A helical minibinder against a putative nucleotidyl transferase from Wanjuvirus

A tryptophan on a loop marks one side of this site on the putative nucleotidyl transferase from Wanjuvirus. With it come nonpolar strand and loop residues, a histidine and a few charged groups. All structures and effects on binding described here are computed, not measured.

Target sequence: MNKTVAKVLALCEVVIGKQGWVVGGAARDIDFGREPSDWDIVIPMGSEDSAHGFQTAEKIFNVLSQELGGKWEVSEAYPEANSSFDQRYLAIVQFEGEDGTSVDILLARAMTCKAVIESFDANINQCALIVPEGIAPCVVWLTPDHVRPTKLEFLRNDLTPERALHVLKIAEEIGIESPSA

Starting binder, 72 residues: MTWIEEIRELLKKLDEDDDISDEEKEKILKQILEIFEFLIKLFGDDDEDVKILKEKMKKLEKEIEKVERKIQ

Computed backbone of the complex, before any changes:
Amino acid sequence: MNKTVAKVLALCEVVIGKQGWVVGGAARDIDFGREPSDWDIVIPMGSEDSAHGFQTAEKIFNVLSQELGGKWEVSEAYPEANSSFDQRYLAIVQFEGEDGTSVDILLARAMTCKAVIESFDANINQCALIVPEGIAPCVVWLTPDHVRPTKLEFLRNDLTPERALHVLKIAEEIGIESPSA
Amino acid sequence: MTWIEEIRELLKKLDEDDDISDEEKEKILKQILEIFEFLIKLFGDDDEDVKILKEKMKKLEKEIEKVERKIQ
């Protein structure tokens, strides 16, 4: 796992006192032996308290800026004012390290990592990374029998054509069969 | 590597090494236990799949205790 991502994950866990999880594309890429380009860290807050969520995001930002430098921004959940903001999350911290590593930190309303990754748009993104001490990171798939998928399934019907093509391209690159008509 | 593949490799080390020390056996069993602990956190206590994992963890904890007594 990328050294900057490992530090970000550890710092977030210290600030929040909750387990964080590398999820989706980066976890998939690691399982398929690819180098991840973007990293998503999910922190299941188990809360609808948007004010606490925003305060936590600011605290994470301050710690990351002090400890790692880099560039960042914080996005807030204003359900009434921003229809494009993903309502699964209380807040998102977007971090770019000085080494160019890009990390999104997703403070989720859901209670569990499983609930967050169940909501992802395709089965090839329904995964998370676990990091047991003394062994290499392992990938947890939510697909049936918890094995890596062999055929792409879209799980949402609200994808833009651009996003759908991106997901199809990834499936082709990693040798996963495209969905049939 | 998936968690299932890692569990399989760890179990293979336990089964194929007739000369495995009690200390190495304990290490491997604790690594399997840690994987299960991560899974329970990831899925949540209320998940139906976790019920089976908790039963396997209890058996694994008893096996670890047996090995620890042999070391002492």

The binder meets the target mainly through its N-terminus and first two helices. Edited residues are always the binder's, and the partners they touch are the target's. Each variant is compared with the parent sequence, the best design up to that point.

1. F38->N + K41->R. In helix 2, F38 lies against the target's Q19, W21, I130, V131 and P132, and K41 rests on W21. The variant ranks higher and becomes the parent sequence. N38 keeps only I130 and P132, while R41 just grazes Q19 and W21. A large aromatic group seems unnecessary here, though the reduced contacts do not explain the gain. A new hydrogen bond from the binder's Q31 to the target's G134 backbone may contribute.

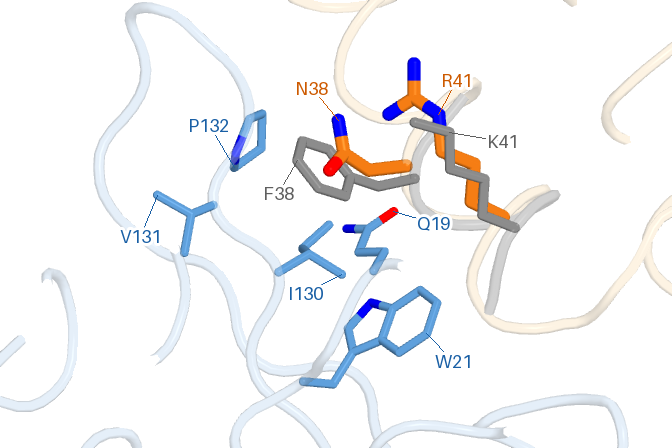
F38->N + K41->R beside the target's Q19, W21, I130, V131 and P132, with old side chains gray, new ones orange and target residues blue. The close-ups each come from a single predicted structure, whose polar contacts are dashed; the description keeps to bonds found in a majority of the models.

2. W3->F + L42->E. W3, in helix 1, covers V140 and H146 and makes a backbone hydrogen bond with V139. L42, in helix 2, sits among W21, C113, K114 and V140. Predicted binding is weaker, and the parent sequence stays. F3 retains the tryptophan's partners, whereas E42 puts a carboxylate against W21, C113 and V140. Stripping water from that charge is a plausible cost, although the smaller ring at position 3 may also matter.

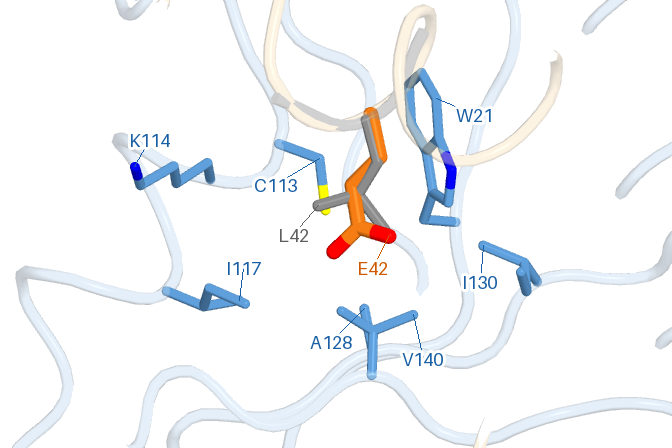
L42->E among the target's W21, C113, K114, I117, A128, I130 and V140.

3. D19->T + I64->L. Neither D19, in a loop, nor I64, in helix 3, has a lasting contact with the target. The pair is predicted to be harmless but brings no gain, and is dropped. The replacements also stay clear of the interface, which probably explains the indifference.

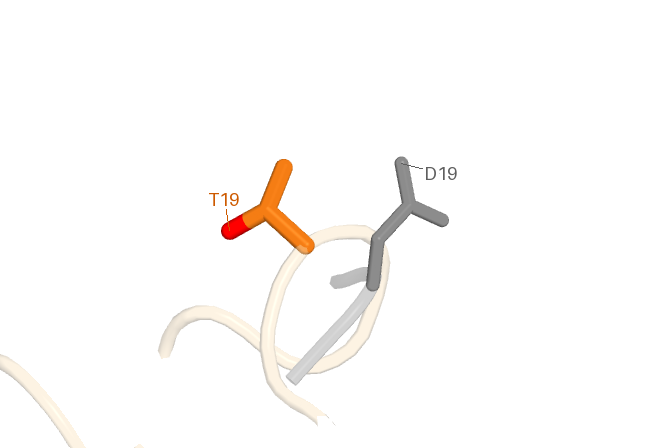
D19->T, with no target residue near enough to be drawn.

4. R41->K + D49->N. R41 brushes Q19 and W21, and D49, in helix 3, brushes K114. The ranking is essentially unchanged, so the parent sequence stands. K41 is as peripheral as the arginine, and N49 lightly touches H146. Since restoring lysine costs nothing evident, the gain in variant 1 more likely comes from F38->N.

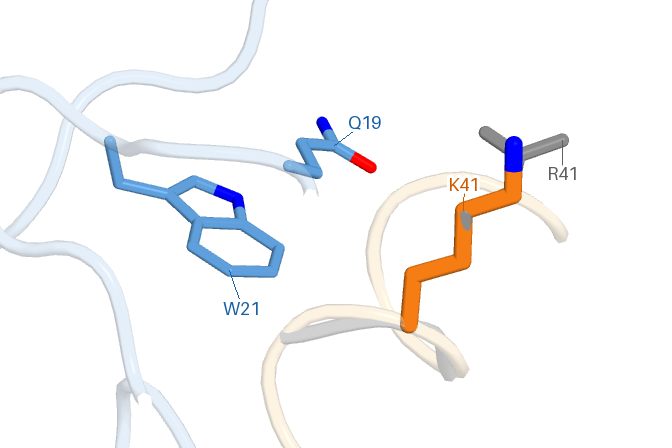
R41->K near the target's Q19 and W21.

5. E6->S + I35->V + G44->Y. E6 of helix 1 lies against I135 and C138, I35 of helix 2 meets P132 and I135, and the loop residue G44 skims T112. Together the edits are expected to hurt, and none is kept. S6 and V35 both lose I135, and the binder's N38 loses P132. Y44 reaches M111 and T112, but this apparently cannot offset the looser fit around the target's P132–I135 loop.

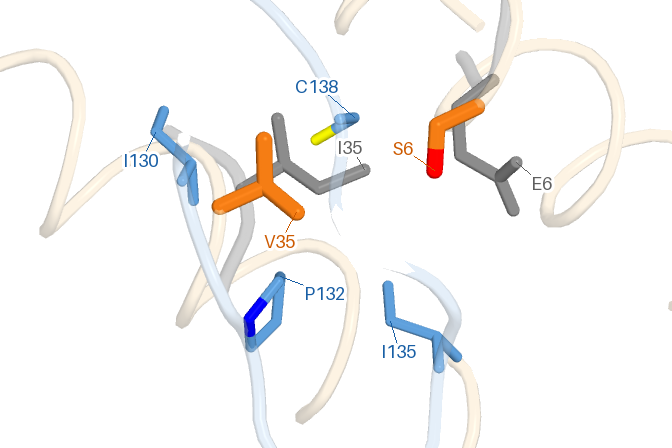
I35->V and E6->S with the target's I130, P132, I135 and C138.

6. Q31->S + D47->E. The binder's Q31, in helix 2, touches I135 and hydrogen-bonds to the G134 backbone, while the loop residue D47 rests against K114 in a salt bridge. This variant ranks lower and is set aside. S31 keeps I135 but not the hydrogen bond, and E47 keeps the salt bridge without the close packing. The binder's E34 and N38 also leave P132, so the cost may be spread over several places.

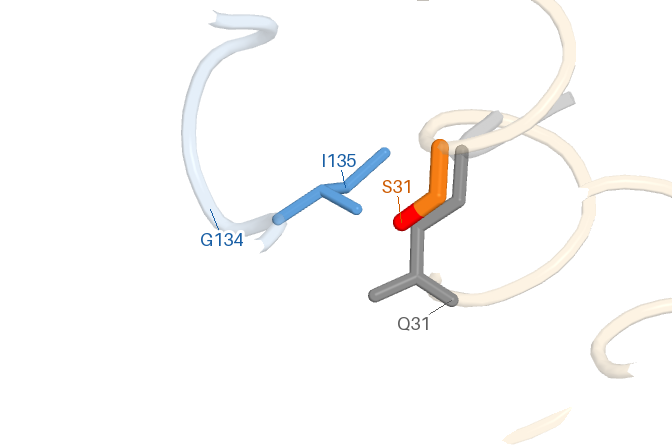
Q31->S beside the target's G134 and I135.

7. L39->V + L42->V + V50->A. In helix 2, L39 touches V140, and L42 contacts W21, C113, K114 and V140. V50, in helix 3, is off the interface. Predicted binding is stronger, and all three edits enter the parent sequence. V39 only grazes I130 and V140, while V42 holds W21, C113 and a backbone hydrogen bond with K114. The binder's M1 and T2 gain backbone hydrogen bonds to the target's D31, and its E34 reaches I135, though its Q31 releases G134. Smaller nonpolar side chains may let the helices seat better, but no single edit can be credited.

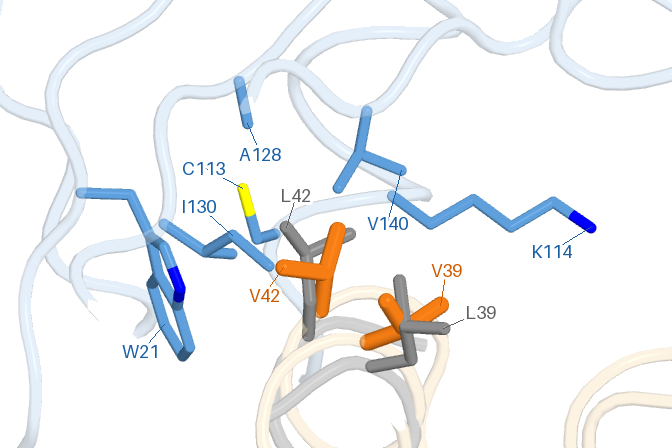
L42->V and L39->V among the target's W21, C113, K114, A128, I130 and V140.

8. E6->M + E34->S + F43->L. E6 contacts I135 and C138. In helix 2, E34 lies along P132, E133 and I135 and hydrogen-bonds to the E133 backbone, while F43 touches K114, V140 and H146. Predicted binding holds level, and the edits are not retained. M6 keeps I135, and L43 keeps only H146. S34 preserves the hydrogen bond and removes a negative charge near E133, which may balance the lost packing.

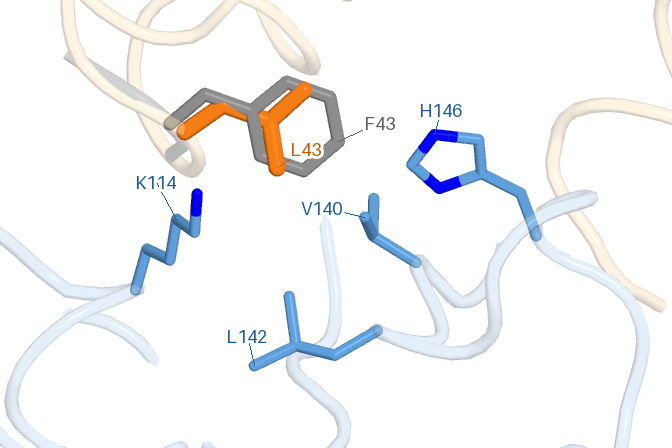
F43->L with the target's K114, V140, L142 and H146.

9. F43->L + E61->R. F43 spans K114, V140 and H146, whereas E61 of helix 3 has no target partner. The edits are expected neither to help nor to hurt, and the parent sequence remains. L43 again touches only H146, and R61 stays off the interface. The ring's extra reach therefore appears dispensable.

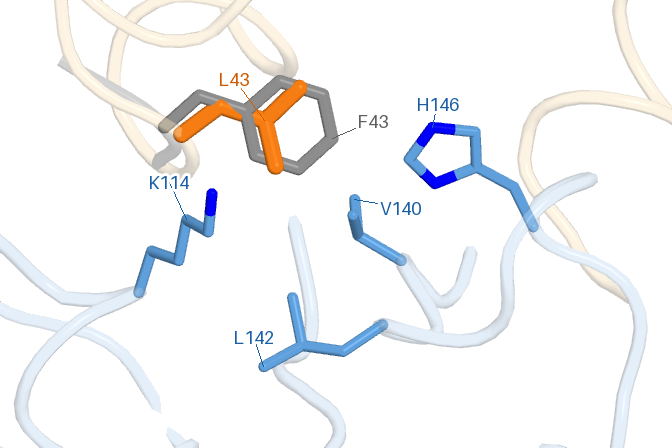
F43->L near the target's K114, V140, L142 and H146.

10. T2->K + W3->P + V39->M. T2, just before helix 1, makes a backbone hydrogen bond to the target's D31. W3 pairs its backbone with V139 and covers V140 and H146, and V39 skims I130 and V140. The variant ranks far lower and is discarded. P3 loses H146 and the V139 hydrogen bond, as suits a residue with no amide hydrogen to donate. K2 brings a positive charge near R148, and M39 reaches H146. The bonds to the target's D31 vanish, as does the salt bridge from the binder's E5 to R148. Disruption of this N-terminal anchor is the likely cause.

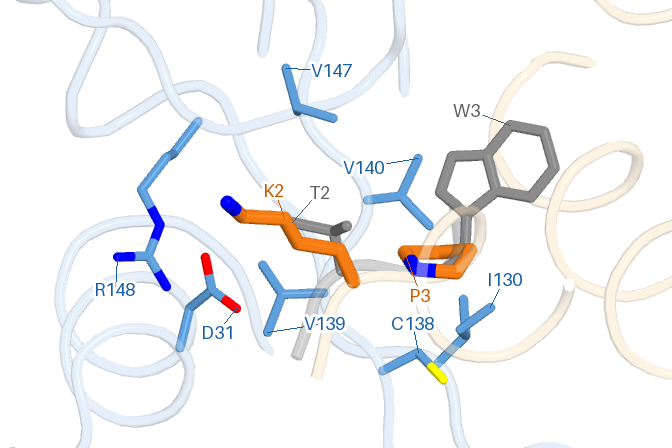
W3->P and T2->K with the target's D31, I130, C138, V139, V140, V147 and R148.

11. E34->S + F36->V + F43->L. E34 lines the loop around E133, F43 meets K114, V140 and H146, and F36 of helix 2 makes no regular target contact. The result ranks alongside the parent sequence, which is kept. S34 holds P132 and the E133 backbone, L43 holds H146, and V36 stays uninvolved. Those remaining contacts seem sufficient.

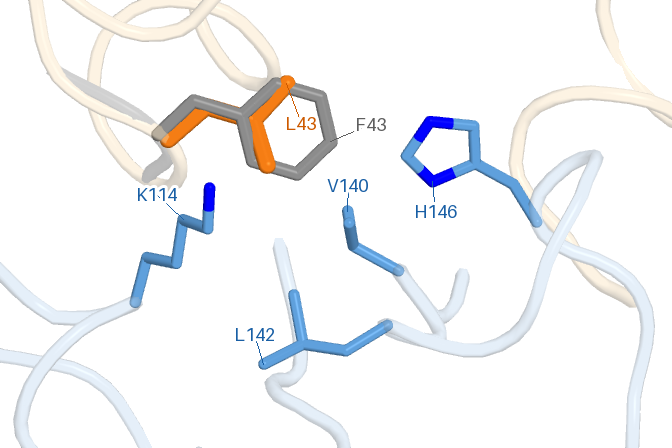
F43->L beside the target's K114, V140, L142 and H146.

12. I4->V + F43->L. I4, in helix 1, just reaches D145 and H146, and F43 lies against K114, V140 and H146. Both together are predicted to be harmless, though neither is adopted. V4 makes the same glancing contacts and L43 retains H146, suggesting that both positions can spare some bulk.

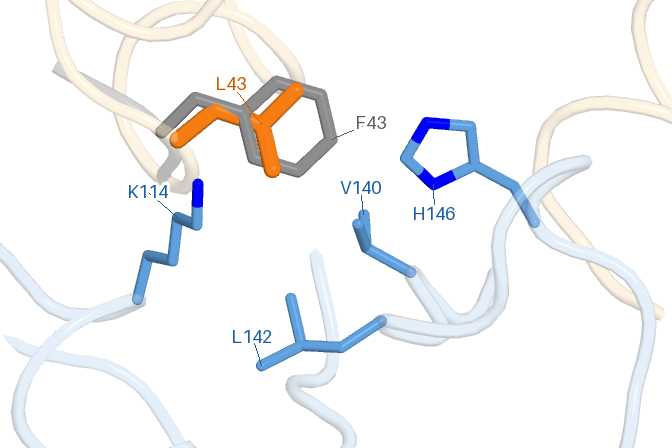
F43->L facing the target's K114, V140, L142 and H146.

13. E34->S + F36->V. E34 touches P132, E133 and I135, while F36 has no steady partner. Predicted binding is about the same, leaving the parent sequence in place. S34 keeps only its hydrogen bond to the E133 backbone, and the binder's Q31 regains G134. Hydrogen bonding may matter more than packing at position 34.

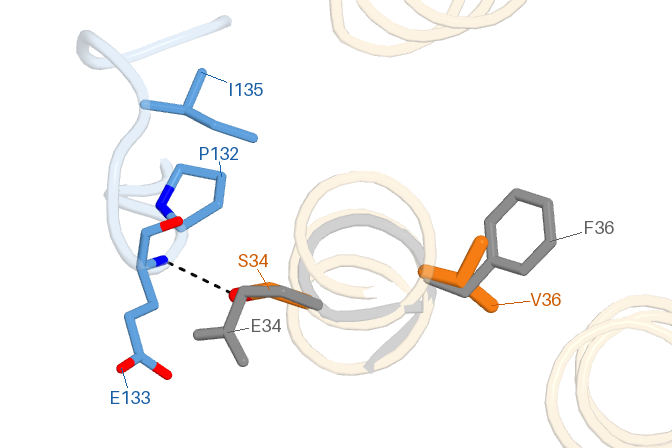
E34->S + F36->V with the target's P132, E133 and I135.

14. I4->V + E34->S. I4 brushes D145 and H146, and E34 sits against P132, E133 and I135. The ranking hardly moves, and the pair is not carried forward. V4 stays marginal, while S34 touches P132 and E133 and keeps the hydrogen bond. The binder's Q31 gains G134 as its E6 loses C138 and its N38 loses P132, apparently an even trade.

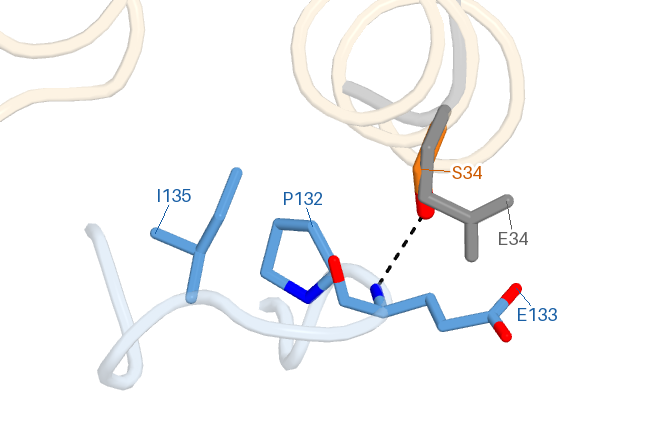
E34->S against the target's P132, E133 and I135.

15. M1->F + E34->Q + V39->I. The N-terminal M1 makes backbone hydrogen bonds to the target's D31 and V139, E34 bonds to the E133 backbone, and V39 lightly meets I130 and V140. The combination is predicted to be harmful and is rejected. F1 loses D31, and Q34 loses its hydrogen bond and nearly leaves the loop. I39 presses more closely on I130 and V140. Lost hydrogen bonds or crowding at position 39 could be responsible, and the variant does not separate them.

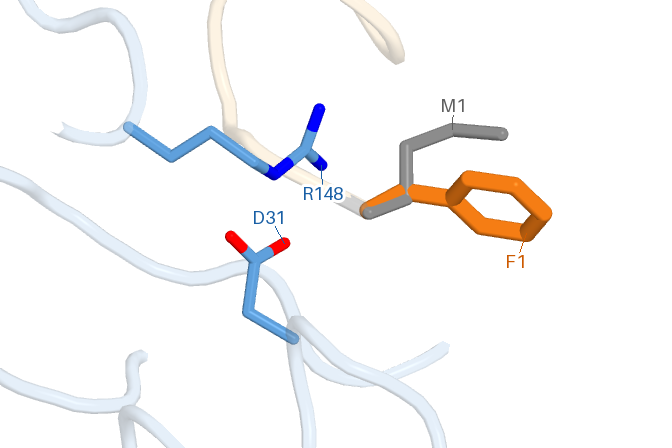
M1->F near the target's D31 and R148.

16. L33->I + F43->L. L33, in helix 2, has no lasting target contact, while F43 touches K114, V140 and H146. No real change in binding is predicted, so the parent sequence continues. I33 remains off the interface and L43 keeps H146. The binder's V39 settles against V140, perhaps replacing some of the ring's contact.

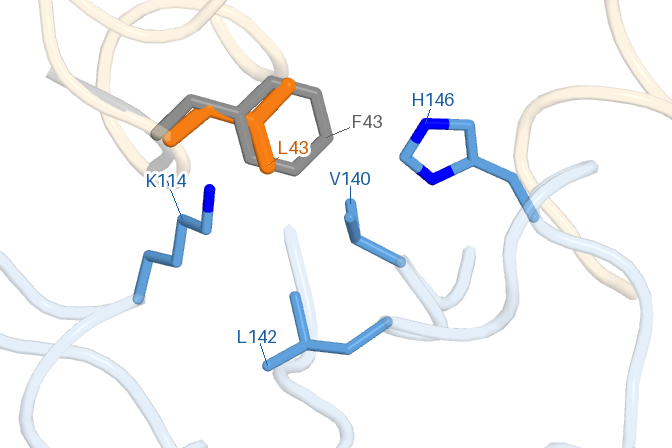
F43->L alongside the target's K114, V140, L142 and H146.

17. E34->S + D45->E. E34 lies along P132, E133 and I135, and D45, in the loop after helix 2, has no regular partner. The variant ranks level with the parent sequence and does not replace it. E45 makes no steady contact, and S34 again retains just the bond to the E133 backbone, for which a small hydroxyl side chain seems adequate.

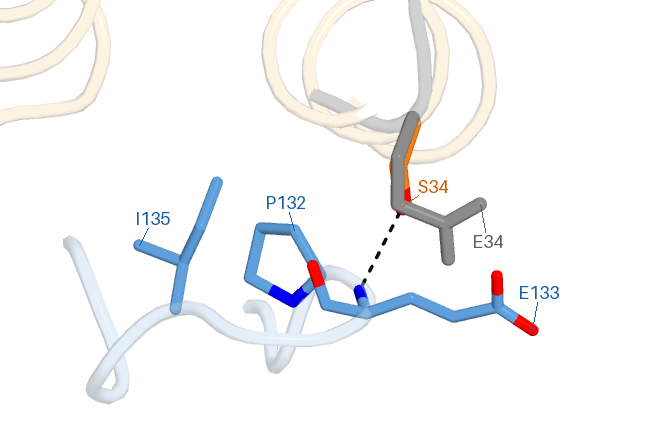
E34->S beside the target's P132, E133 and I135.

18. I20->L + F43->L. I20 sits in a loop off the interface, and F43 contacts K114, V140 and H146. These edits are predicted to be harmless, without earning a place in the parent sequence. L20 finds no target partner and L43 touches only H146, consistent with leucine being enough there.

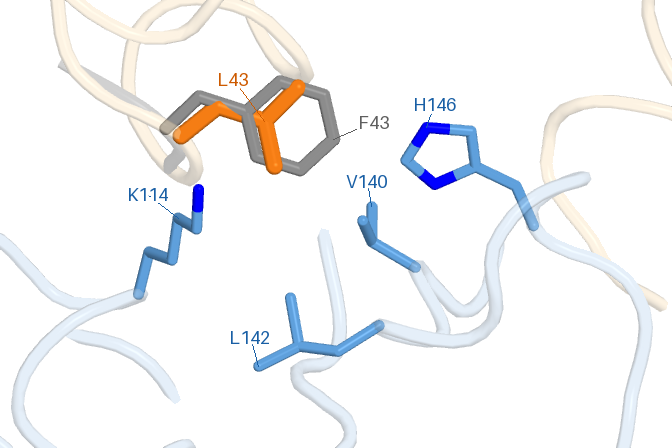
F43->L amid the target's K114, V140, L142 and H146.

The best design overall is variant 7, which ranks higher than the start and has a confidently predicted interface. It carries F38->N + L39->V + K41->R + L42->V + V50->A.

Final binder: MTWIEEIRELLKKLDEDDDISDEEKEKILKQILEIFENVIRVFGDDDEDAKILKEKMKKLEKEIEKVERKIQ

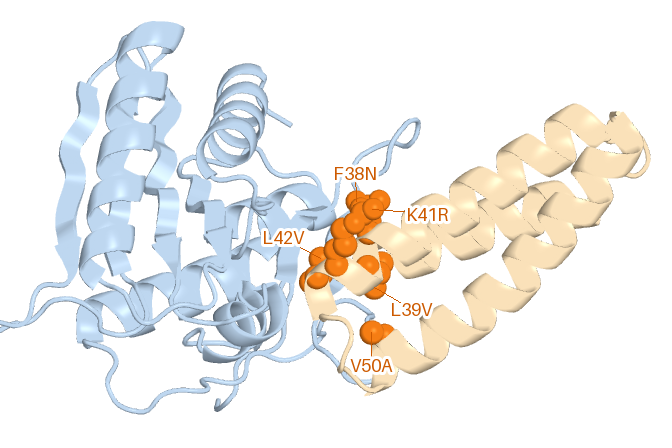
The whole final complex, with the target pale blue, the binder pale orange and side chains that differ from the start shown as orange spheres.

The predictions favor a binder whose N-terminal backbone hydrogen-bonds to the target's D31 and V139, with tryptophan at position 3 over V140 and H146. Salt bridges join the binder's E5 to the target's R148 and its D47 to K114. Along the target's P132–I135 loop, the favored designs keep a long side chain at 6, glutamine at 31, isoleucine at 35, and glutamate or serine at 34, where the hydrogen bond to the E133 backbone persists.

Toward the target's W21, C113, I130 and V140, the predictions favor modest side chains: asparagine at 38 and valine at 39 and 42. Position 43 accepts phenylalanine or leucine against H146, and position 41 accepts lysine or arginine. The edits to avoid, each seen only in combination, are proline at 3, lysine at 2, phenylalanine at 1, a negative charge at 42 and extra bulk at 39.